# Editing a minibinder against Helicobacter uracil phosphoribosyltransferase

The target, uracil phosphoribosyltransferase: MNICELQHKYPLQNLINQTRIKSVVGNDLAYIHYEFGTLLGREILGAQPKVYKEQQLTQGKNENLAYYDDSNFTIVGIMRAGLYVAEGLRVVFPKAAFYLTKEPKELKLESACLNKVIIADSVINTGETMLAFLESMCAKECYIAANVIYEQSTDKILKYYPNVHIFAIRVSKNSYVGQGGSDTGNRLFCTM

The starting 64-residue binder: DIIEIMQVMVEQSAGLPERQALRRFVRYIKRRFDVSAEELKAAQAEFLFLWRQYMRERRRRRRQ

Modelled complex:
Amino acid sequence: MNICELQHKYPLQNLINQTRIKSVVGNDLAYIHYEFGTLLGREILGAQPKVYKEQQLTQGKNENLAYYDDSNFTIVGIMRAGLYVAEGLRVVFPKAAFYLTKEPKELKLESACLNKVIIADSVINTGETMLAFLESMCAKECYIAANVIYEQSTDKILKYYPNVHIFAIRVSKNSYVGQGGSDTGNRLFCTM
Amino acid sequence: DIIEIMQVMVEQSAGLPERQALRRFVRYIKRRFDVSAEELKAAQAEFLFLWRQYMRERRRRRRQ
């Protein structure tokens, strides 16, 4: 199963509606992106295997506790609109390497081949930017975290990269027919 | 290690046509490593070998 759409698993309609209202901008919109990033991160973490670690409990005894394995992740936030989604992911994966970039060629990755990468964006309309990131990276496991992805873009990405795991708040049946591709970034940062 | 990268990129590129998968690999290796022409030629041959093995196995699994 390569696509997970969170709006069918959680009562997210009120927050989704807020992201679609023209007057919701700036830090109000950023906080919603951050909340979505945290939720997307929890879904990705929940798909991970468990590891066991011995811990001293508050009652004073030691026990092996089960943890979802949050190790060996790298977070790549696509600037600018992916910033707050990536920050939300970092709450869930606090030890992950963290990169913010507009273009894949600017990445100076610590390893020639990554273990697990999460590529974060807000709106994935045509998928061309995401495909460029996927083309440029070597990763054993690849996750996409997005607020909105256009359905035809999910088909295109999975046609070329069938092993990528897509996590989205919602999958849109209609492409954006608006005026510009960076509209979300301008709304987030109040740069018209 | 280049061998590990080949195996990962073969799996990642399974949806691409063969020529496109090879071009992606070559572009990545040249950007990431300082390889000689001889090293690159050998890496391309090994990548194609691994890719074709993977695609045959993938086709076998789909029939089942």
């Amino acid at each position: 199963m390569n696509i997970c759409e969170l709006q069918h698993k959680y009562p997210l309609q009120n927050l989704i509606n807020q992201t679609r209202i023209k007057s919701v901008v700036g830090n109000d919109l950023a906080y919603i992106h951050y909340e979505f990033g945290t939720l997307l991160g929890r879904e990705i973490l929940g798909a991970q295997p468990k590891v066991y670690k011995e811990q001293q409990l508050t009652q004073g005894k030691n026990e092996n506790l089960a943890y979802y394995d949050d190790s060996n992740f790298t977070i790549v936030g696509i600037m600018r609109a992916g910033l707050y989604v990536a920050e939300g992911l970092r709450v869930v994966f606090p030890k992950a390497a963290f990169y913010l970039t507009k273009e894949p060629k600017e990445l100076k990755l610590e390893s020639a081949c990554l273990n697990k990468v999460i590529i974060a964006d807000s709106v994935i309309n045509t998928g061309e930017t995401m495909l460029a990131f996927l083309e440029s990276m070597c990763a054993k496991e690849c996750y996409i975290a997005a607020n909105v992805i256009y359905e035809q873009s999910t088909d295109k990405i999975l046609k070329y990269y069938p092993n990528v795991h897509i996590f989205a708040i919602r999958v849109s049946k209609n492409s954006y027919v608006g005026q510009g591709g960076s509209d979300t970034g301008n709304r987030l940062f109040c740069t018209m | 290690d280049i061998i590990e990268i080949m195996q990962v990129m073969v799996e990642q590129s399974a949806g691409l046509p063969e020529r496109q998968a090879l071009r992606r690999f070559v572009r990545y290796i040249k950007r990431r490593f300082d390889v000689s022409a001889e090293e690159l030629k050998a890496a391309q041959a090994e990548f194609l070998f691994l890719w074709r093995q993977y695609m045959r196995e993938r086709r076998r699994r789909r029939r089942q």

The site spans helices and loops around target residues 104–113, 134–140 and 159–163. Every residue numbered above 100 here is the target's; the rest are the binder's. All structures and all effects on binding are computed estimates, not measurements. Each trial edits the parent, the best design so far.

## Trial 1: Methionine in place of Leu16

Leu16, in a binder loop, rests against the target's Tyr160. What does methionine here do to binding?

Prediction: It strengthens binding, and this becomes the parent. Met16 reaches both Tyr160 and Tyr161, probably because its longer, flexible chain fits along the rings.

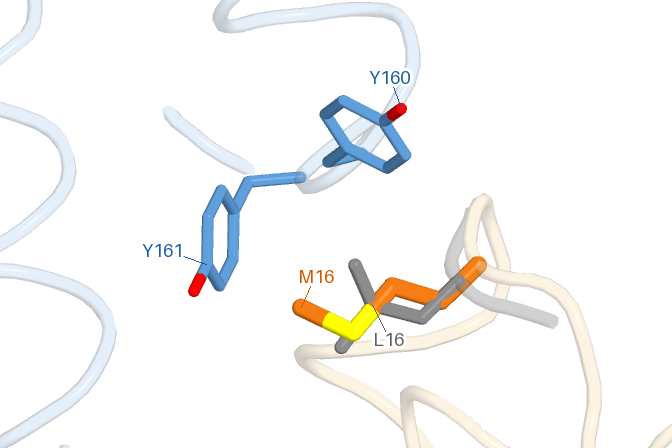
Methionine (orange) in place of Leu16 (gray), with target Tyr160 and Tyr161 (blue). Here and below, any dashes link polar atoms that lie close in one sampled model; the discussion ignores those that don't recur across predictions.

## Trial 2: Lysine in place of Arg24

Arg24, on helix 2, hydrogen-bonds to the backbone of Leu134, Glu135 and Met137. Is the lysine variant better, worse or the same as the parent?

Prediction: Worse. Lys24 touches Glu135 and Tyr161 but makes none of those bonds. Charge alone apparently cannot replace arginine's fan of hydrogen-bond donors.

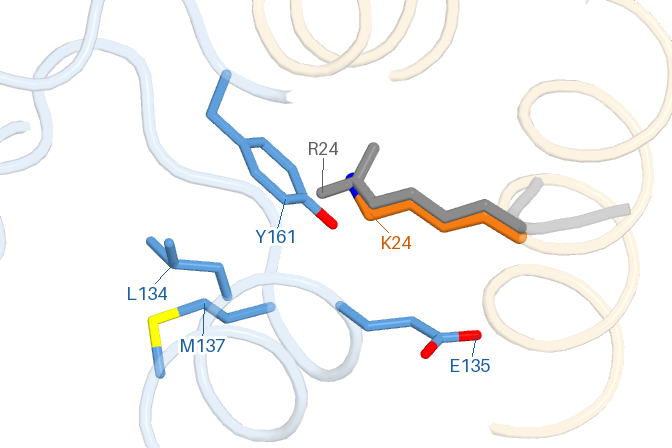
Lysine in place of Arg24, with target Leu134, Glu135, Met137 and Tyr161.

## Trial 3: Isoleucine in place of Gln20

Gln20, on helix 2, only grazes Tyr160. Does isoleucine improve binding?

Prediction: No, it is roughly neutral, and the parent stays. Ile20 finds no lasting contact, and Gln12 loses its bond to Ala139, seemingly at little cost.

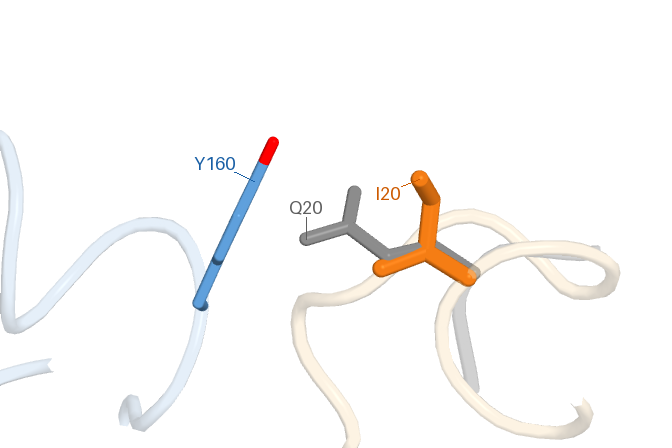
Isoleucine in place of Gln20, with target Tyr160.

## Trial 4: Arginine in place of Met9

Met9, on helix 1, lies against Cys138. Does arginine improve binding, or is it a liability?

Prediction: It is a severe liability. No reliable binding pose emerges; a bulky, charged group may be ill suited to covering cysteine.

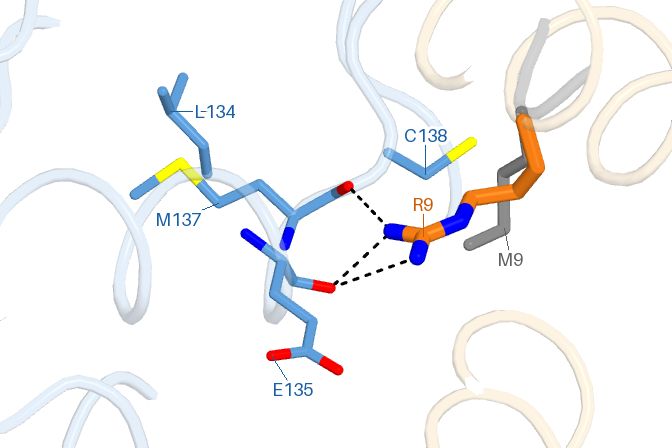
Arginine in place of Met9, with target Glu135, Met137 and Cys138.

## Trial 5: Glutamate in place of Arg24

Arg24 donates hydrogen bonds to the target backbone around Glu135. What does glutamate do to binding?

Prediction: It weakens binding greatly, leaving the binder's placement uncertain. Glutamate cannot donate those bonds and probably repels Glu135.

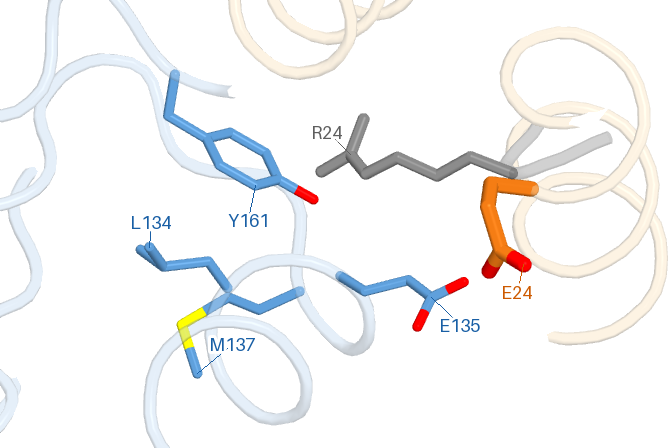
Glutamate in place of Arg24, with target Leu134, Glu135 and Met137.

## Trial 6: Aspartate in place of Glu4, tryptophan in place of Ile5

On helix 1, Glu4 forms a salt bridge with Lys140, and Ile5 touches Cys138. With aspartate and tryptophan, is binding better, worse or the same?

Prediction: Far worse, with no convincing complex. Aspartate may fall short of Lys140, or tryptophan may crowd Cys138; the trial cannot separate them.

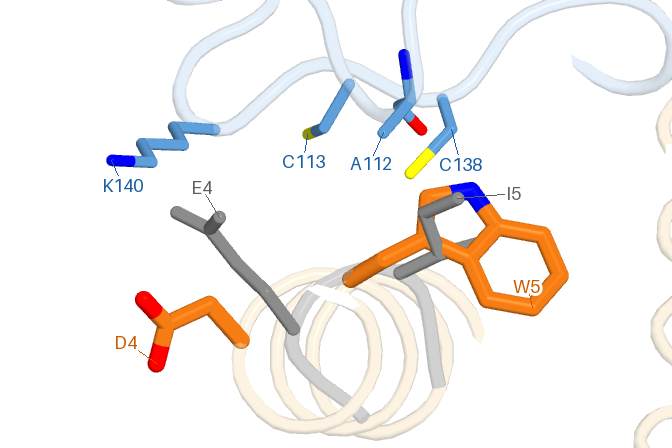
Aspartate and tryptophan in place of Glu4 and Ile5, with target Cys138 and Lys140.

## Trial 7: Threonine in place of Val8, tyrosine in place of Arg24

Val8, on helix 1, nestles among Cys113, Cys138, Ala139 and Lys140, while Arg24 holds the target backbone. Do threonine and tyrosine improve binding?

Prediction: No, they make it much worse, and the pose is unresolved. Threonine's polarity in a largely nonpolar spot could be responsible, as could removing arginine's donors.

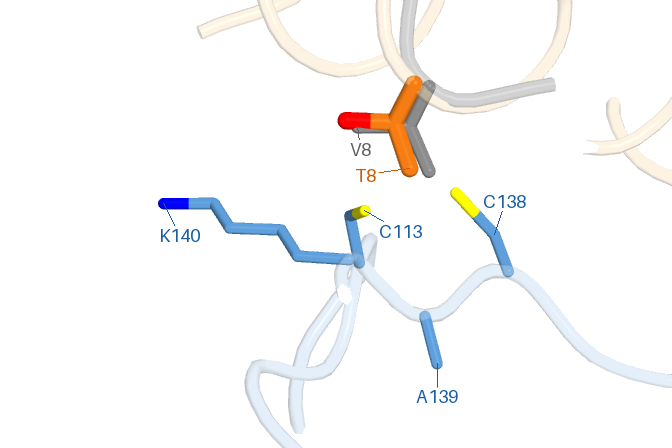
Threonine in place of Val8, with target Cys113, Cys138, Ala139 and Lys140.

## Trial 8: Arginine in place of Gln12, glycine in place of Ala14

Gln12, on helix 1, hydrogen-bonds to the backbone of Ala139; Ala14, in the loop, brushes Tyr160 and Pro162. Are arginine and glycine an improvement or a liability?

Prediction: A major liability, without a dependable pose. Arginine might bury a charge, glycine might loosen the loop, or both.

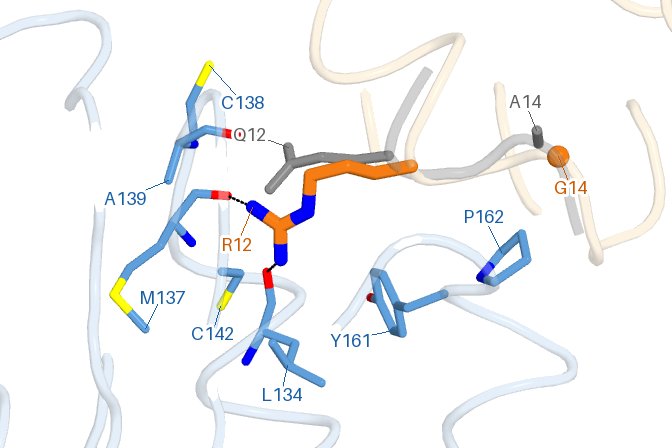
Arginine and glycine in place of Gln12 and Ala14, with target Ala139 and Pro162.

## Trial 9: Isoleucine in place of Ser13, arginine in place of Gly15

Ser13, ending helix 1, skims Tyr160; Gly15, in the loop, lightly touches Lys159, Tyr160 and Pro162. What do isoleucine and arginine do to binding?

Prediction: They weaken it sharply. With no trustworthy pose, contacts cannot say why, though added bulk may distort the turn.

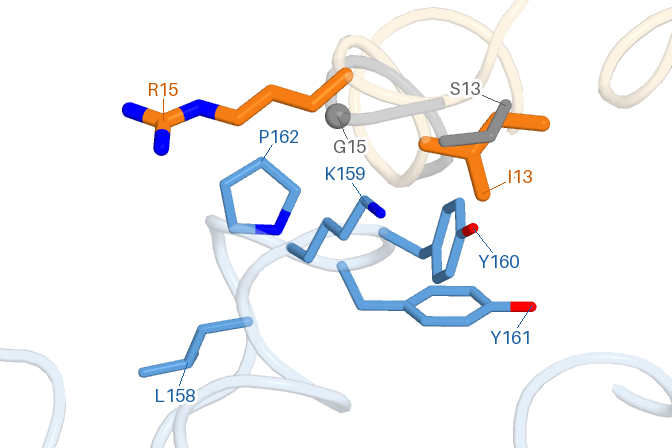
Isoleucine and arginine in place of Ser13 and Gly15, with target Lys159, Tyr160 and Pro162.

## Trial 10: Aspartate in place of Gly15

Gly15 sits lightly against Lys159, Tyr160 and Pro162. Is the aspartate variant better, worse or the same as the parent?

Prediction: Much worse. Asp15 keeps those faint contacts and grazes Leu158, while Pro17 meets Tyr160, so contacts do not explain the drop. Perhaps the loop needs a backbone shape that glycine adopts most easily.

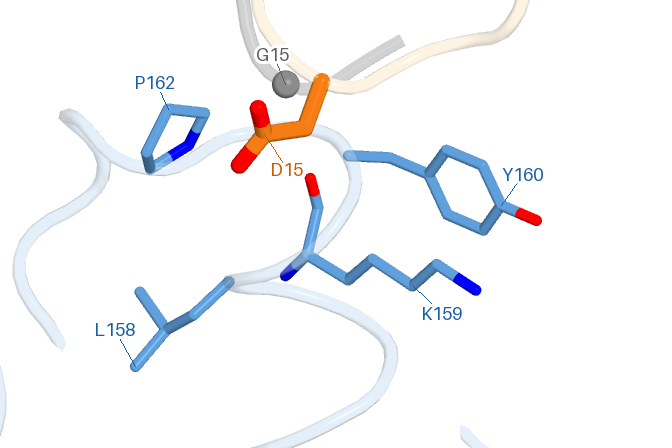
Aspartate in place of Gly15, with target Leu158, Lys159, Tyr160 and Pro162.

## Trial 11: Methionine in place of Gln12

Gln12 offers a hydrogen bond to the backbone of Ala139. Does methionine improve binding?

Prediction: Yes, and this becomes the parent. Met12 lies against Met137, Cys138 and Ala139, and Ala14 settles onto Pro162. Nonpolar packing here seems worth more than the hydrogen bond.

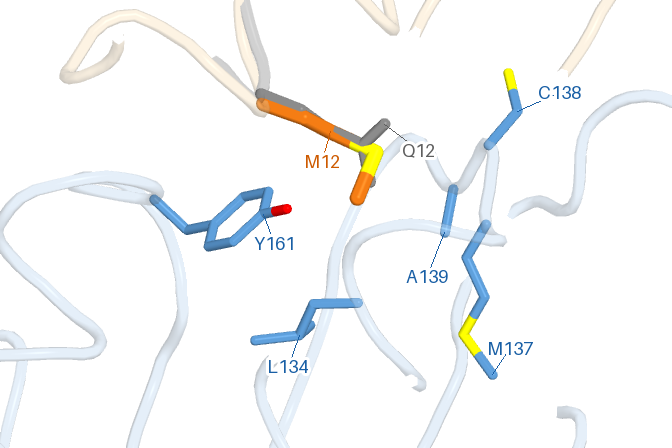
Methionine in place of Gln12, with target Met137, Cys138 and Ala139.

## Trial 12: Glutamine in place of Glu4, threonine in place of Arg32

Glu4 pairs with Lys140; Arg32, on helix 2, bonds to the backbone of Leu109 and Ser111 and touches Ala112. Do glutamine and threonine help, or are they a liability?

Prediction: They are a liability. Gln4 has no stable partner, Thr32 scarcely reaches Leu109, and Ile5 shifts from Cys138 to Cys113. Either lost polar anchor could matter, despite a new bond from Arg31 to the Leu107 backbone.

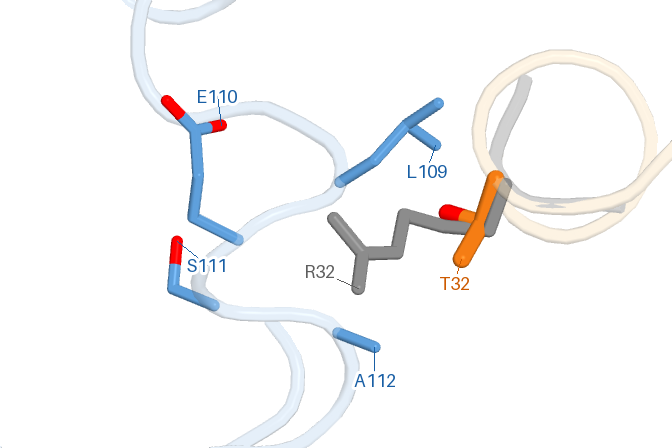
Threonine in place of Arg32, with target Leu109, Ser111 and Ala112.

## Trial 13: Lysine in place of Met9

Met9 covers Cys138. What does lysine do to binding?

Prediction: It weakens binding. Lys9 still touches Cys138 and bonds to the backbone of Glu135 and Met137, but Arg24 trades its Leu134 and Glu135 backbone bonds for a salt bridge with Glu135. A positive residue here may compete with Arg24, which would also fit trial 4.

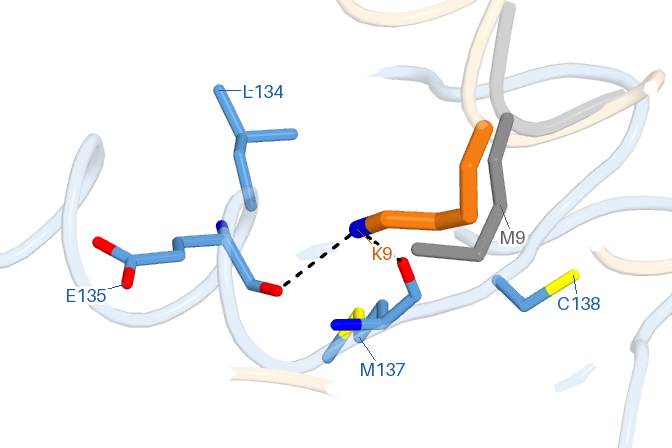
Lysine in place of Met9, with target Glu135, Met137 and Cys138.

## Trial 14: Asparagine in place of Asp1, serine in place of Ala14

Asp1, at the binder's tip, has no regular target contact; Ala14 rests on Pro162. With asparagine and serine, is binding better, worse or the same?

Prediction: Better, and both edits carry forward. Asn1 remains free, Ser14 only brushes Tyr160 and Pro162, and Gln20 now leans on Tyr160. That contact may help, but neither edit can be credited alone.

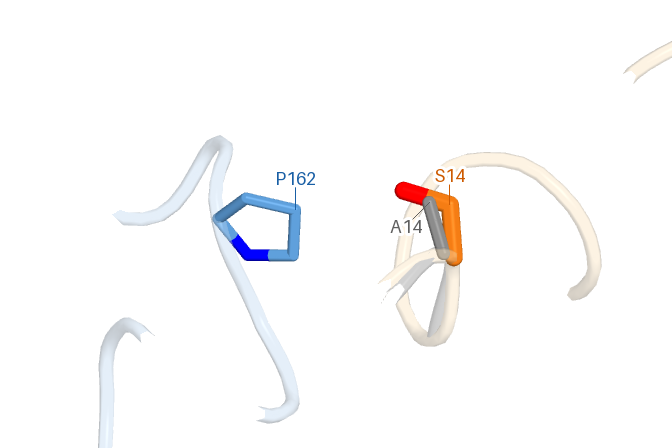
Serine in place of Ala14, with target Pro162.

## Trial 15: Serine in place of Glu11, glutamate in place of Arg24

Glu11, on helix 1, bonds through its backbone to Asn163. Arg24 now bonds to Tyr161 as well as the target backbone. Do serine and glutamate improve binding?

Prediction: No, binding is far worse, with no credible pose. Glutamate alone does similar damage in trial 5, so it probably suffices; serine's effect is unknown.

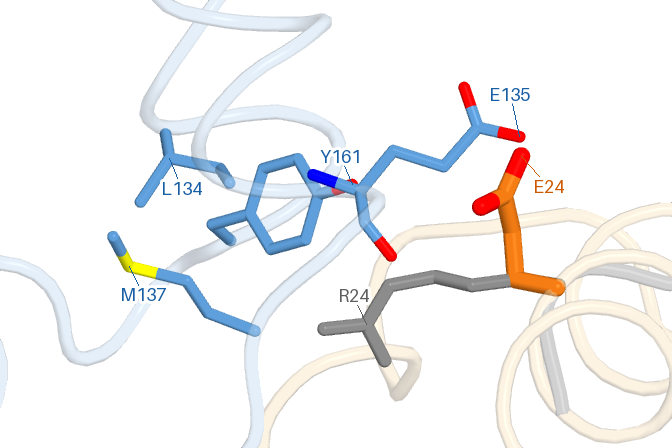
Glutamate in place of Arg24, overlaid on the parent's pose, with target Glu135 and Tyr161.

## Trial 16: Arginine in place of Tyr28

Tyr28, on helix 2, lies across Ser136, Met137 and Cys138 and bonds to the backbone of Ala112. Does arginine improve binding, or is it a liability?

Prediction: It is a serious liability, and the binder cannot be placed reliably. Tyrosine's rigid ring and hydroxyl likely bridge two target segments in a way flexible arginine cannot.

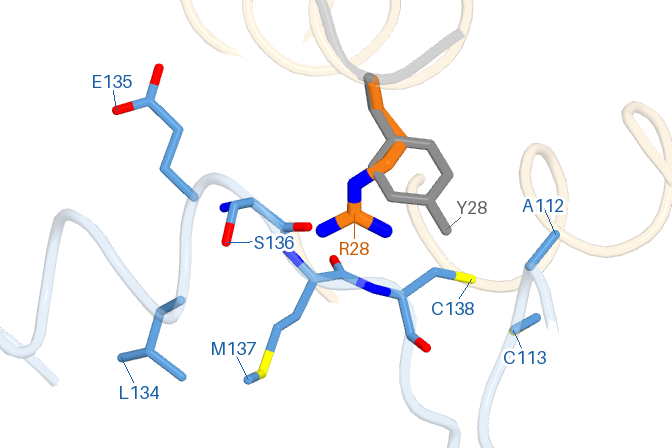
Arginine in place of Tyr28, overlaid on the parent's pose, with target Ala112, Ser136, Met137 and Cys138.

## Trial 17: Aspartate in place of Gln20, valine in place of Phe33

Gln20 contacts Tyr160, and Phe33, just past helix 2, contacts Ala112. What do aspartate and valine do to binding?

Prediction: They weaken it. Asp20 hardly reaches Tyr160, and neither Val33 nor Arg32 holds Ala112. Both new side chains may be too short, though their shares are unclear.

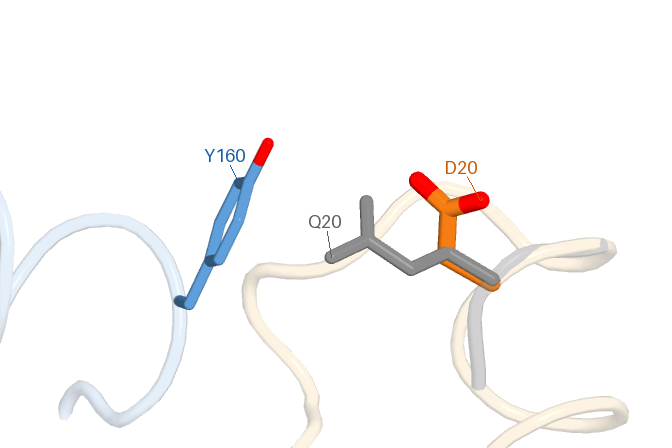
Aspartate in place of Gln20, with target Tyr160.

## What this target wants

The best design, from trial 14, carries Asn1, Met12, Ser14 and Met16. It is predicted to bind far better than the start, with a confidently modelled interface.

Its sequence: NIIEIMQVMVEMSSGMPERQALRRFVRYIKRRFDVSAEELKAAQAEFLFLWRQYMRERRRRRRQ

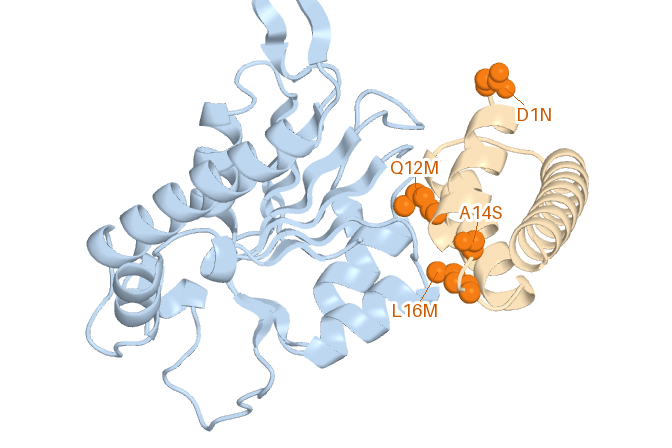
The final complex, with the target pale blue, the binder pale orange and changed side chains as orange spheres.

The predictions favor a nonpolar center around the target's Cys138, built from binder Ile5, Val8, Met9, Met12 and the ring of Tyr28, with Met16 reaching the target's Tyr160 and Tyr161. Around that center, they favor long polar side chains: Arg24 and Arg32 for the target's exposed backbone, and Glu4 for Lys140, although Glu4 and Arg32 are only tested together. The same caution applies to keeping Gln20 and Phe33.

They favor glycine at binder position 15, and argue against positive charge at position 9, arginine in place of Tyr28, and giving up Arg24, even for lysine.